# Minibinder variants against a YgjP-like metallopeptidase domain

The target is a YgjP-like metallopeptidase domain-containing protein from the Parcubacteria group.

Target sequence: MNMKRRKRFCNSYKELAINFADNRIKYFNSFYNFKINRIAIKNTSTRWGSCSSKKNLNFNYKIIFLKPKLADYLIVHELCHLGELNHSKRFWALVKQTIPDYGIINKELRRIPVKNV

Starting binder sequence: NEEEESEEIKEELHEILLNLDEWDLSDKLEFKAVVMIQKVWYALLESENNDPKKNKKVRKIAKKLLKVLRRLKKGGDQEEGEEEIEELEEELQ

Predicted complex (target, then binder):
Amino acid sequence: MNMKRRKRFCNSYKELAINFADNRIKYFNSFYNFKINRIAIKNTSTRWGSCSSKKNLNFNYKIIFLKPKLADYLIVHELCHLGELNHSKRFWALVKQTIPDYGIINKELRRIPVKNV
Amino acid sequence: NEEEESEEIKEELHEILLNLDEWDLSDKLEFKAVVMIQKVWYALLESENNDPKKNKKVRKIAKKLLKVLRRLKKGGDQEEGEEEIEELEEELQ
């Protein structure tokens, strides 16, 4: 019996995730000063986050269950898409400004699919 | 030794956080535990290289939190656990 029970997507966890994301984005965006249209919390089985061309940032509520460095990297990753939509050299230069060890963190995060959290 | 202790604390808190919903806790207590683990984690991260005295204080709070959580996993009194977590949260202030 090694099945992980998935945490219930409820109003309390959604509010915790919204407050978490708002707080961490405020901290990191003080270095970037990007314009953000909307921050939203989602419950999907496959994605940690996304950024639309309309400057909407979306995060899986499960980010509140990740180690701080992983969660912060996810925040910065989507935030930096406001400056570069593709994963160009310029995009990674933006990420590096606040997360210099992003390569190691990204490797660790790839081993943690959303569905396993 | 202090670096090893801090890493062991963080790893155990992470393991607990990932599996906490499988414990037989009330919704209120589960939410309090999630919030408190997150607060201790960020306090450890913030103090780790910047404030050794605060880091030591946070490590002590974290070890007390782990004690409460381990007892709750084994079916300990949940009202007592809730009060203990609230006291630790105040101490973390």
């Amino acid at each position: 019996m090694n099945m992980k029970r998935r945490k219930r997507f409820c109003n309390s966890y959604k509010e915790l995730a919204i407050n978490f994301a708002d707080n961490r984005i405020k901290y990191f965006n003080s270095f970037y000063n990007f314009k953000i249209n909307r921050i939203a919390i989602k419950n999907t089985s496959t994605r940690w986050g996304s950024c639309s061309s309309k400057k909407n940032l979306n995060f899986n509520y499960k980010i509140i269950f990740l180690k701080p460095k992983l969660a912060d990297y996810l925040i910065v990753h989507e935030l930096c898409h406001l400056g570069e939509l593709n994963h160009s050299k310029r995009f990674w230069a933006l990420v590096k400004q606040t997360i210099p060890d992003y390569g190691i963190i990204n490797k660790e995060l790839r081993r943690i699919p959303v569905k396993n959290v | 030794n202090e670096e090893e202790e801090s890493e062991e604390i963080k790893e155990e808190l992470h393991e607990i956080l990932l599996n906490l919903d499988e414990w037989d806790l009330s919704d209120k207590l589960e939410f309090k535990a999630v919030v408190m683990i997150q607060k201790v984690w960020y306090a450890l991260l913030e103090s780790e290289n910047n404030d050794p005295k605060k880091n030591k204080k946070v490590r002590k709070i974290a070890k007390k939190l782990l004690k409460v959580l381990r007892r709750l996993k084994k079916g300990g009194d949940q009202e007592e656990g809730e009060e203990e977590i609230e006291e630790l949260e105040e101490e973390l202030q």

All structures and binding changes here are computed predictions, not measurements.

## Variant 1

Q: Could you tell me whether changing the binder's tryptophan 23 to phenylalanine and aspartate 27 to glutamate improves affinity?

A: No, predicted affinity is about steady, so the starting design remains the baseline. Loop position 23 makes no lasting target contact with either ring. On helix 2, position 27 trades a salt bridge with target Arg8 for a hydrogen bond to target Ser12, apparently an even exchange.

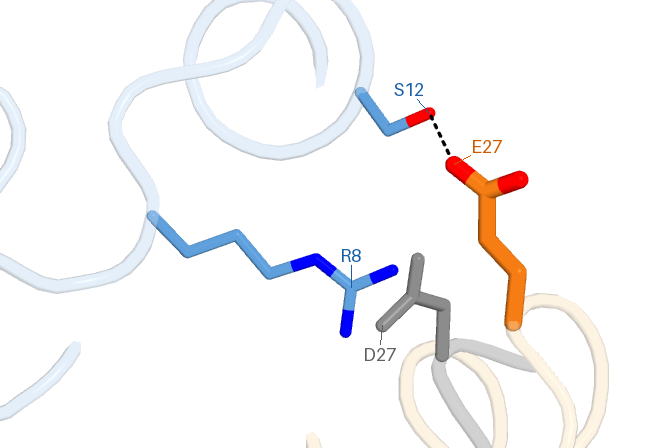
Aspartate 27 to glutamate, with the old side chain gray, the new one orange and target Arg8 and Ser12 blue. Each close-up shows one of several predicted models, with close polar atoms joined by dashes; some don't hold up in repeat predictions, and the text doesn't count them.

## Variant 2

Q: What happens to binding when the binder carries glutamate 11 to threonine?

A: Binding is predicted to deteriorate. Glu11, on helix 1, forms a salt bridge with target Lys67, which a short, neutral threonine cannot supply. That loss may be why the variant has no reliable placement on the target.

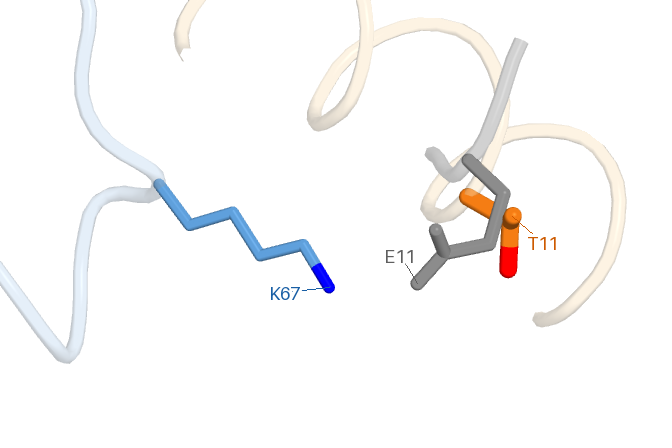
Glutamate 11 to threonine, overlaid on the baseline pose beside target Lys67.

## Variant 3

Q: Does changing the binder's leucine 18 to histidine enhance binding?

A: No, it reduces predicted binding and leaves the pose uncertain. Leu18, on helix 1, makes a backbone hydrogen bond to target Lys7. Histidine could make that bond too, so this contact does not explain the decline.

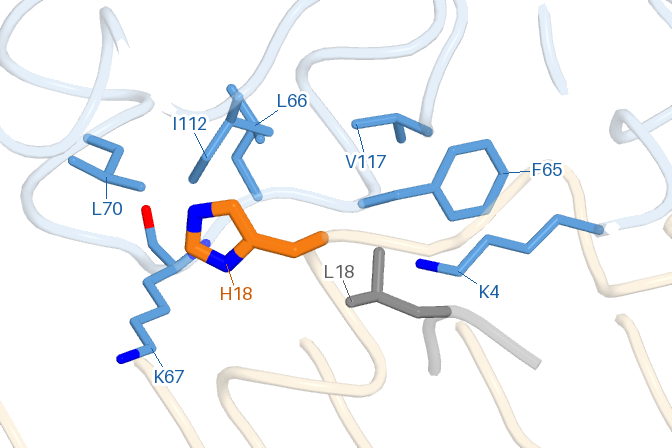
Leucine 18 to histidine, overlaid on the baseline pose near target Phe65, Ile112 and Val117.

## Variant 4

Q: Can the binder edits leucine 20 to aspartate and aspartate 21 to tryptophan be regarded as beneficial?

A: No, they are predicted to be highly detrimental, with no dependable pose. On helix 1, Leu20 only grazes target Lys7, whereas Asp21 packs against it, pairs with its charge and hydrogen-bonds to its backbone. Losing that acid is a plausible cause, though neither edit is tested alone.

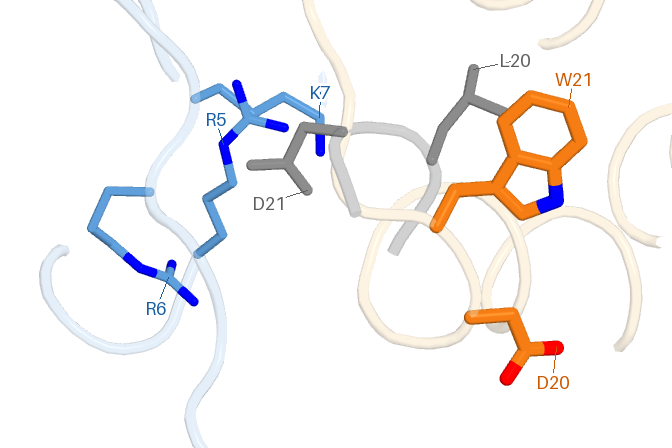
Leucine 20 to aspartate and aspartate 21 to tryptophan, overlaid on the baseline pose near target Arg5, Arg6 and Lys7.

## Variant 5

Q: Would you tell me whether changing the binder's aspartate 21 to glutamate and glutamate 48 to lysine improves affinity?

A: No, modelled affinity holds roughly steady. Glu21 loses the salt bridge but still lies against target Lys7, and its hydrogen bond moves to the backbone of target Arg8. Position 48 on helix 2, previously without a stable contact, now puts a positive charge near target Lys69. Together these shifts seem tolerated.

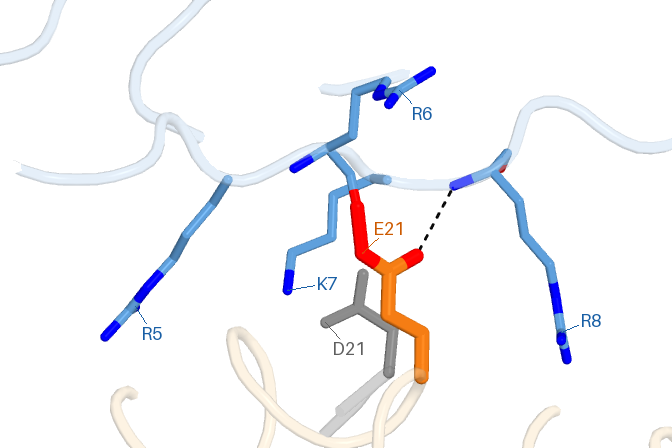
Aspartate 21 to glutamate beside target Arg5 through Arg8.

## Variant 6

Q: How does binding respond when the binder carries valine 34 to lysine?

A: Predicted binding deteriorates sharply, and no trustworthy pose emerges. Val34, on helix 2, rests against target Tyr13 and Phe65. A long, charged side chain probably fits poorly against these aromatic rings.

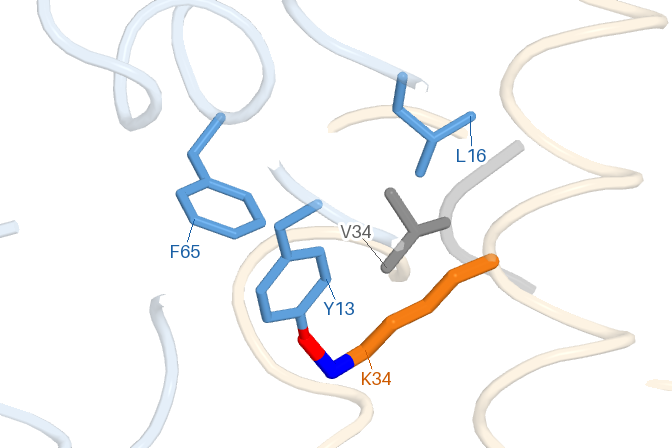
Valine 34 to lysine among target Tyr13, Leu16 and Phe65.

## Variant 7

Q: Do the binder edits glutamate 22 to aspartate and glutamine 38 to tyrosine enhance binding?

A: No, they reduce computed binding and leave the docking unclear. Glu22, on helix 1, only brushes target Lys4 and Arg5, while Gln38, on helix 2, hydrogen-bonds to the backbone of target Ile64. A bulky tyrosine may disrupt that bond, but the two effects cannot be separated.

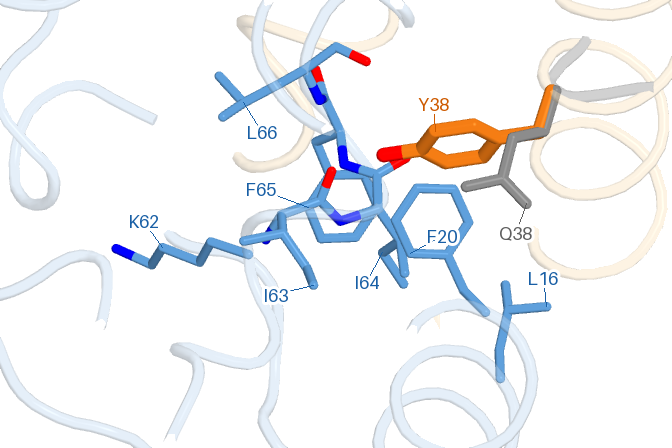
Glutamine 38 to tyrosine, overlaid on the baseline pose near target Phe20, Ile64 and Phe65.

## Variant 8

Q: Can changing the binder's aspartate 27 to glutamate and phenylalanine 31 to lysine be considered beneficial?

A: Yes, the pair is predicted to be beneficial, and both edits enter the baseline. Glu27 leaves target Arg8 to pack against and hydrogen-bond with target Ser12. On helix 2, Lys31 keeps the phenylalanine's contacts with target Ser12 and Leu16, loses target Tyr13 and adds a salt bridge to target Glu15. Binder Val34 and Val35 lose touch with target Tyr13 and Leu16, respectively. Since Glu27 brings no evident gain in variant 1, the new salt bridge may be responsible, although Lys31 is never tested alone.

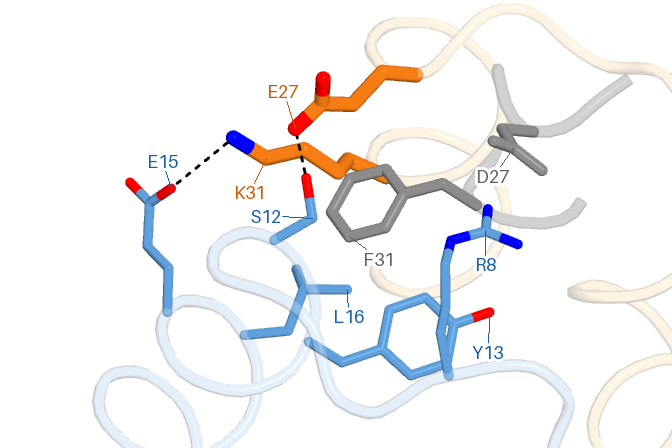
Aspartate 27 to glutamate and phenylalanine 31 to lysine, with target Arg8, Ser12, Tyr13, Glu15 and Leu16.

## Variant 9

Q: Could you say whether changing the binder's leucine 18 to tryptophan improves affinity?

A: No, predicted affinity drops steeply, with no reliable pose. In this baseline, Leu18 makes its backbone hydrogen bond to target Arg6. As histidine also fares poorly, aromatic rings may not fit the space that leucine occupies.

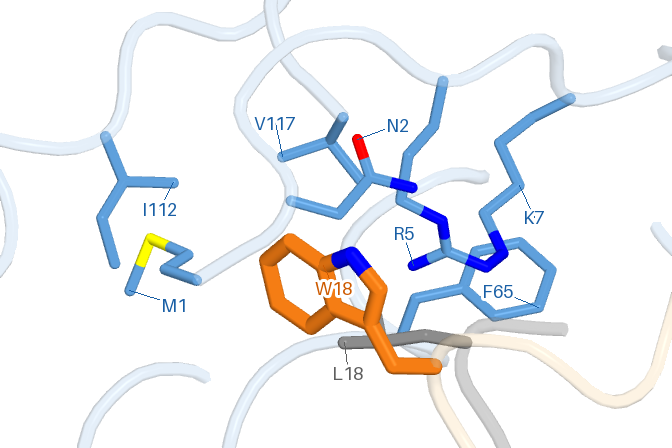
Leucine 18 to tryptophan near target Arg5, Lys7, Phe65 and Val117.

## Variant 10

Q: What happens to binding when the binder carries glutamate 27 to phenylalanine and lysine 31 to threonine?

A: Binding is expected to deteriorate. Phe27 leans on target Arg8 instead of bonding to target Ser12. Thr31 touches target Tyr13 and Leu16 but has no charge to offer target Glu15. The new packing apparently cannot replace the lost polar contacts.

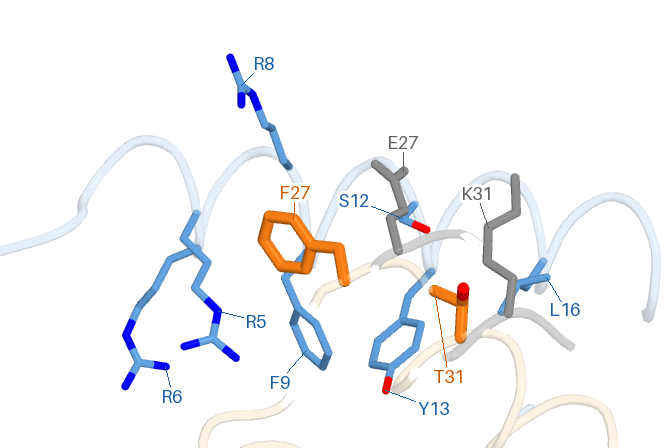
Glutamate 27 to phenylalanine and lysine 31 to threonine, with target Arg8, Ser12, Tyr13 and Leu16.

## Variant 11

Q: Does the binder variant with glutamine 38 to leucine enhance binding?

A: No, it greatly reduces modelled binding, and its placement is doubtful. Gln38 only skims target Phe20 and Ile64 in this baseline, so its contacts do not explain so large a loss.

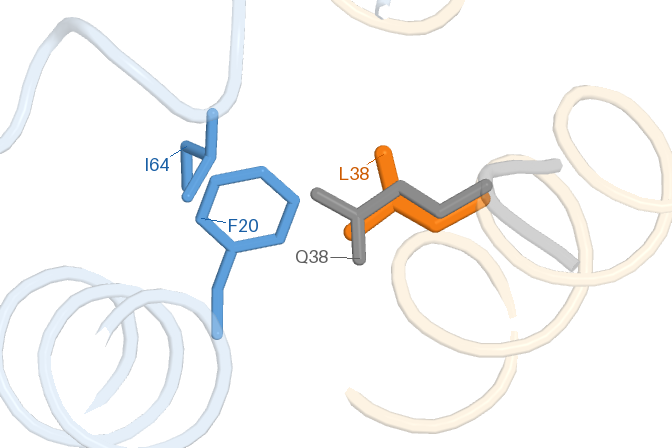
Glutamine 38 to leucine beside target Phe20 and Ile64.

## Variant 12

Q: Can the binder edit tyrosine 42 to glutamine be regarded as beneficial for engaging the target?

A: No, it is predicted to be severely detrimental, leaving no convincing pose. Tyr42, on helix 2, nestles against target Phe20, Arg24, Pro68 and Asp72, and hydrogen-bonds to that aspartate. Glutamine is polar but probably cannot fill the ring's place.

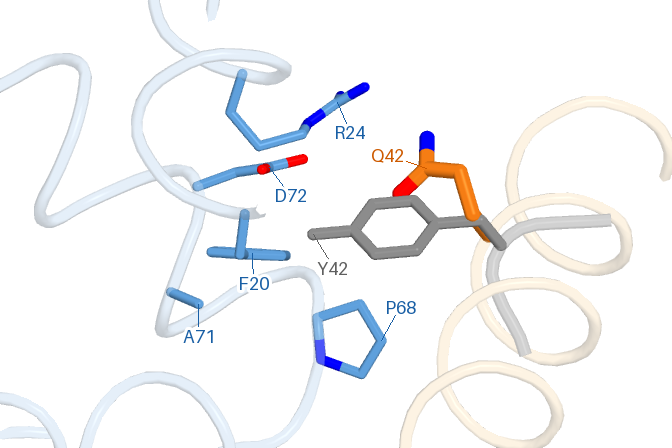
Tyrosine 42 to glutamine among target Phe20, Arg24, Pro68 and Asp72.

## Variant 13

Q: May I ask whether changing the binder's tyrosine 42 to methionine improves affinity?

A: No, computed affinity drops sharply. Of the tyrosine's contacts, Met42 keeps only the packing against target Pro68. Together with the glutamine result, this suggests the site favors a broad ring with a hydrogen-bonding tip.

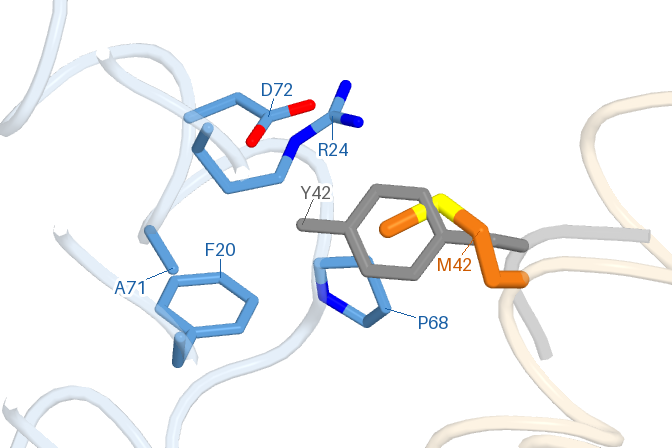
Tyrosine 42 to methionine among target Phe20, Arg24, Pro68 and Asp72.

## Variant 14

Q: What becomes of binding when the binder carries tryptophan 41 to glutamine?

A: Predicted binding improves, and the edit joins the baseline. On helix 2, Trp41 lies against target Lys67 and Pro68, whereas Gln41 touches only the proline. Binder Glu11 regains its salt bridge with target Lys67, perhaps because removing the bulky ring frees the lysine.

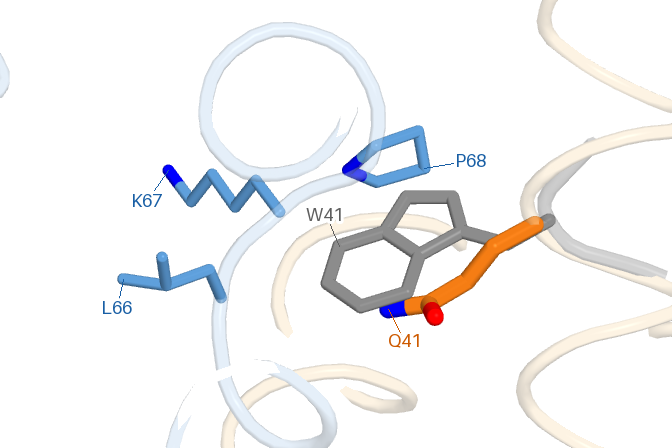
Tryptophan 41 to glutamine beside target Leu66, Lys67 and Pro68.

## Variant 15

Q: Does changing the binder's glutamate 30 to phenylalanine enhance binding?

A: Yes, it greatly enhances predicted binding and is carried into the baseline. On helix 2, Glu30's hydrogen bond to target Tyr13 gives way to packing against target Phe9, Ser12 and Tyr13, a largely aromatic patch that likely suits a ring. Helix 1 gains contacts too: binder Leu18 makes a backbone hydrogen bond to target Arg6, binder Asp21 forms a salt bridge with that arginine, and binder Asn19 hydrogen-bonds to target Lys4.

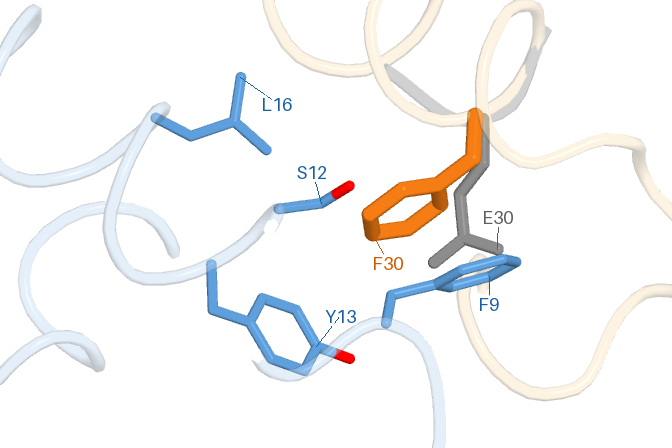
Glutamate 30 to phenylalanine with target Phe9, Ser12, Tyr13 and Leu16.

## Variant 16

Q: Can the binder edit valine 34 to isoleucine be counted as beneficial?

A: No, it is predicted to be inconsequential and is not kept. Either side chain rests on target Leu16, so the extra carbon seems to add little.

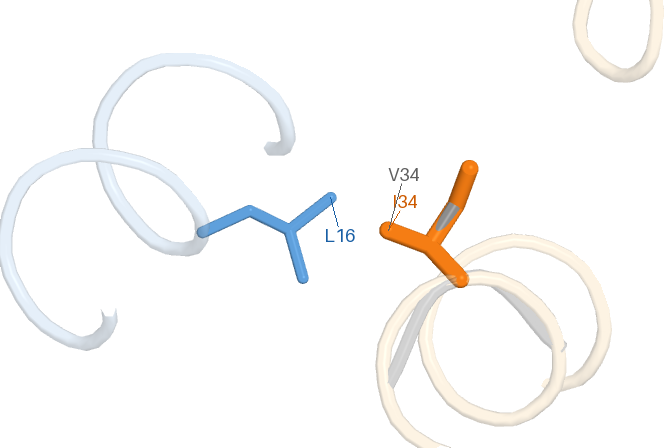
Valine 34 to isoleucine beside target Leu16.

## Variant 17

Q: Could you tell me whether changing the binder's valine 34 to isoleucine and leucine 45 to glutamate improves affinity?

A: No, expected affinity stays about level, and the baseline stands. Ile34 again contacts target Leu16. On helix 2, position 45 shifts its packing from target Lys69 to Pro68, and binder Tyr42 loses its hydrogen bond to that proline's backbone, apparently at little net cost.

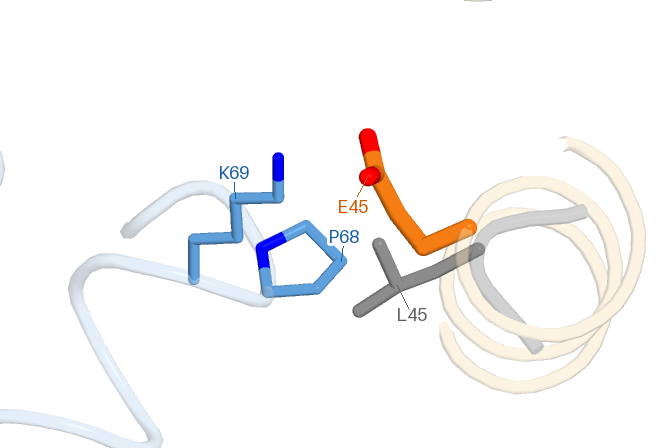
Leucine 45 to glutamate beside target Pro68 and Lys69.

## The best design and what the target favors

The best design is variant 15, predicted to bind far better than the start. It carries aspartate 27 to glutamate, glutamate 30 to phenylalanine, phenylalanine 31 to lysine and tryptophan 41 to glutamine.

Final binder sequence: NEEEESEEIKEELHEILLNLDEWDLSEKLFKKAVVMIQKVQYALLESENNDPKKNKKVRKIAKKLLKVLRRLKKGGDQEEGEEEIEELEEELQ

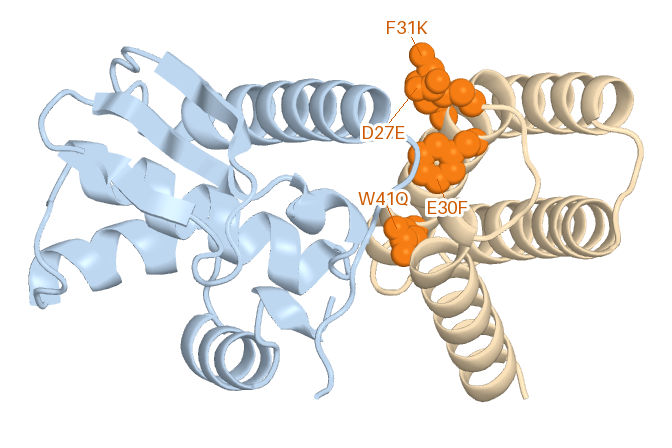
The final complex, with the target pale blue, the binder pale orange and side chains that differ from the start as orange spheres.

On binder helix 2, the predictions favor two aromatic anchors: Phe30 against target Phe9 and Tyr13, and Tyr42 among target Phe20, Arg24, Pro68 and Asp72. They also favor valine or isoleucine at 34, glutamine at 38 and 41, and Glu27 together with Lys31, facing target Ser12 and Glu15. On helix 1, they favor leucine at 18 and acids at 11 and 21, facing target Lys67 and the basic stretch around target Arg6.

In the binder, the predictions argue against threonine at 11, rings at 18, lysine at 34, leucine at 38 and flexible replacements for Tyr42. Added hydrophobic bulk appears to pay only where the target offers a matching surface, as it does opposite position 30.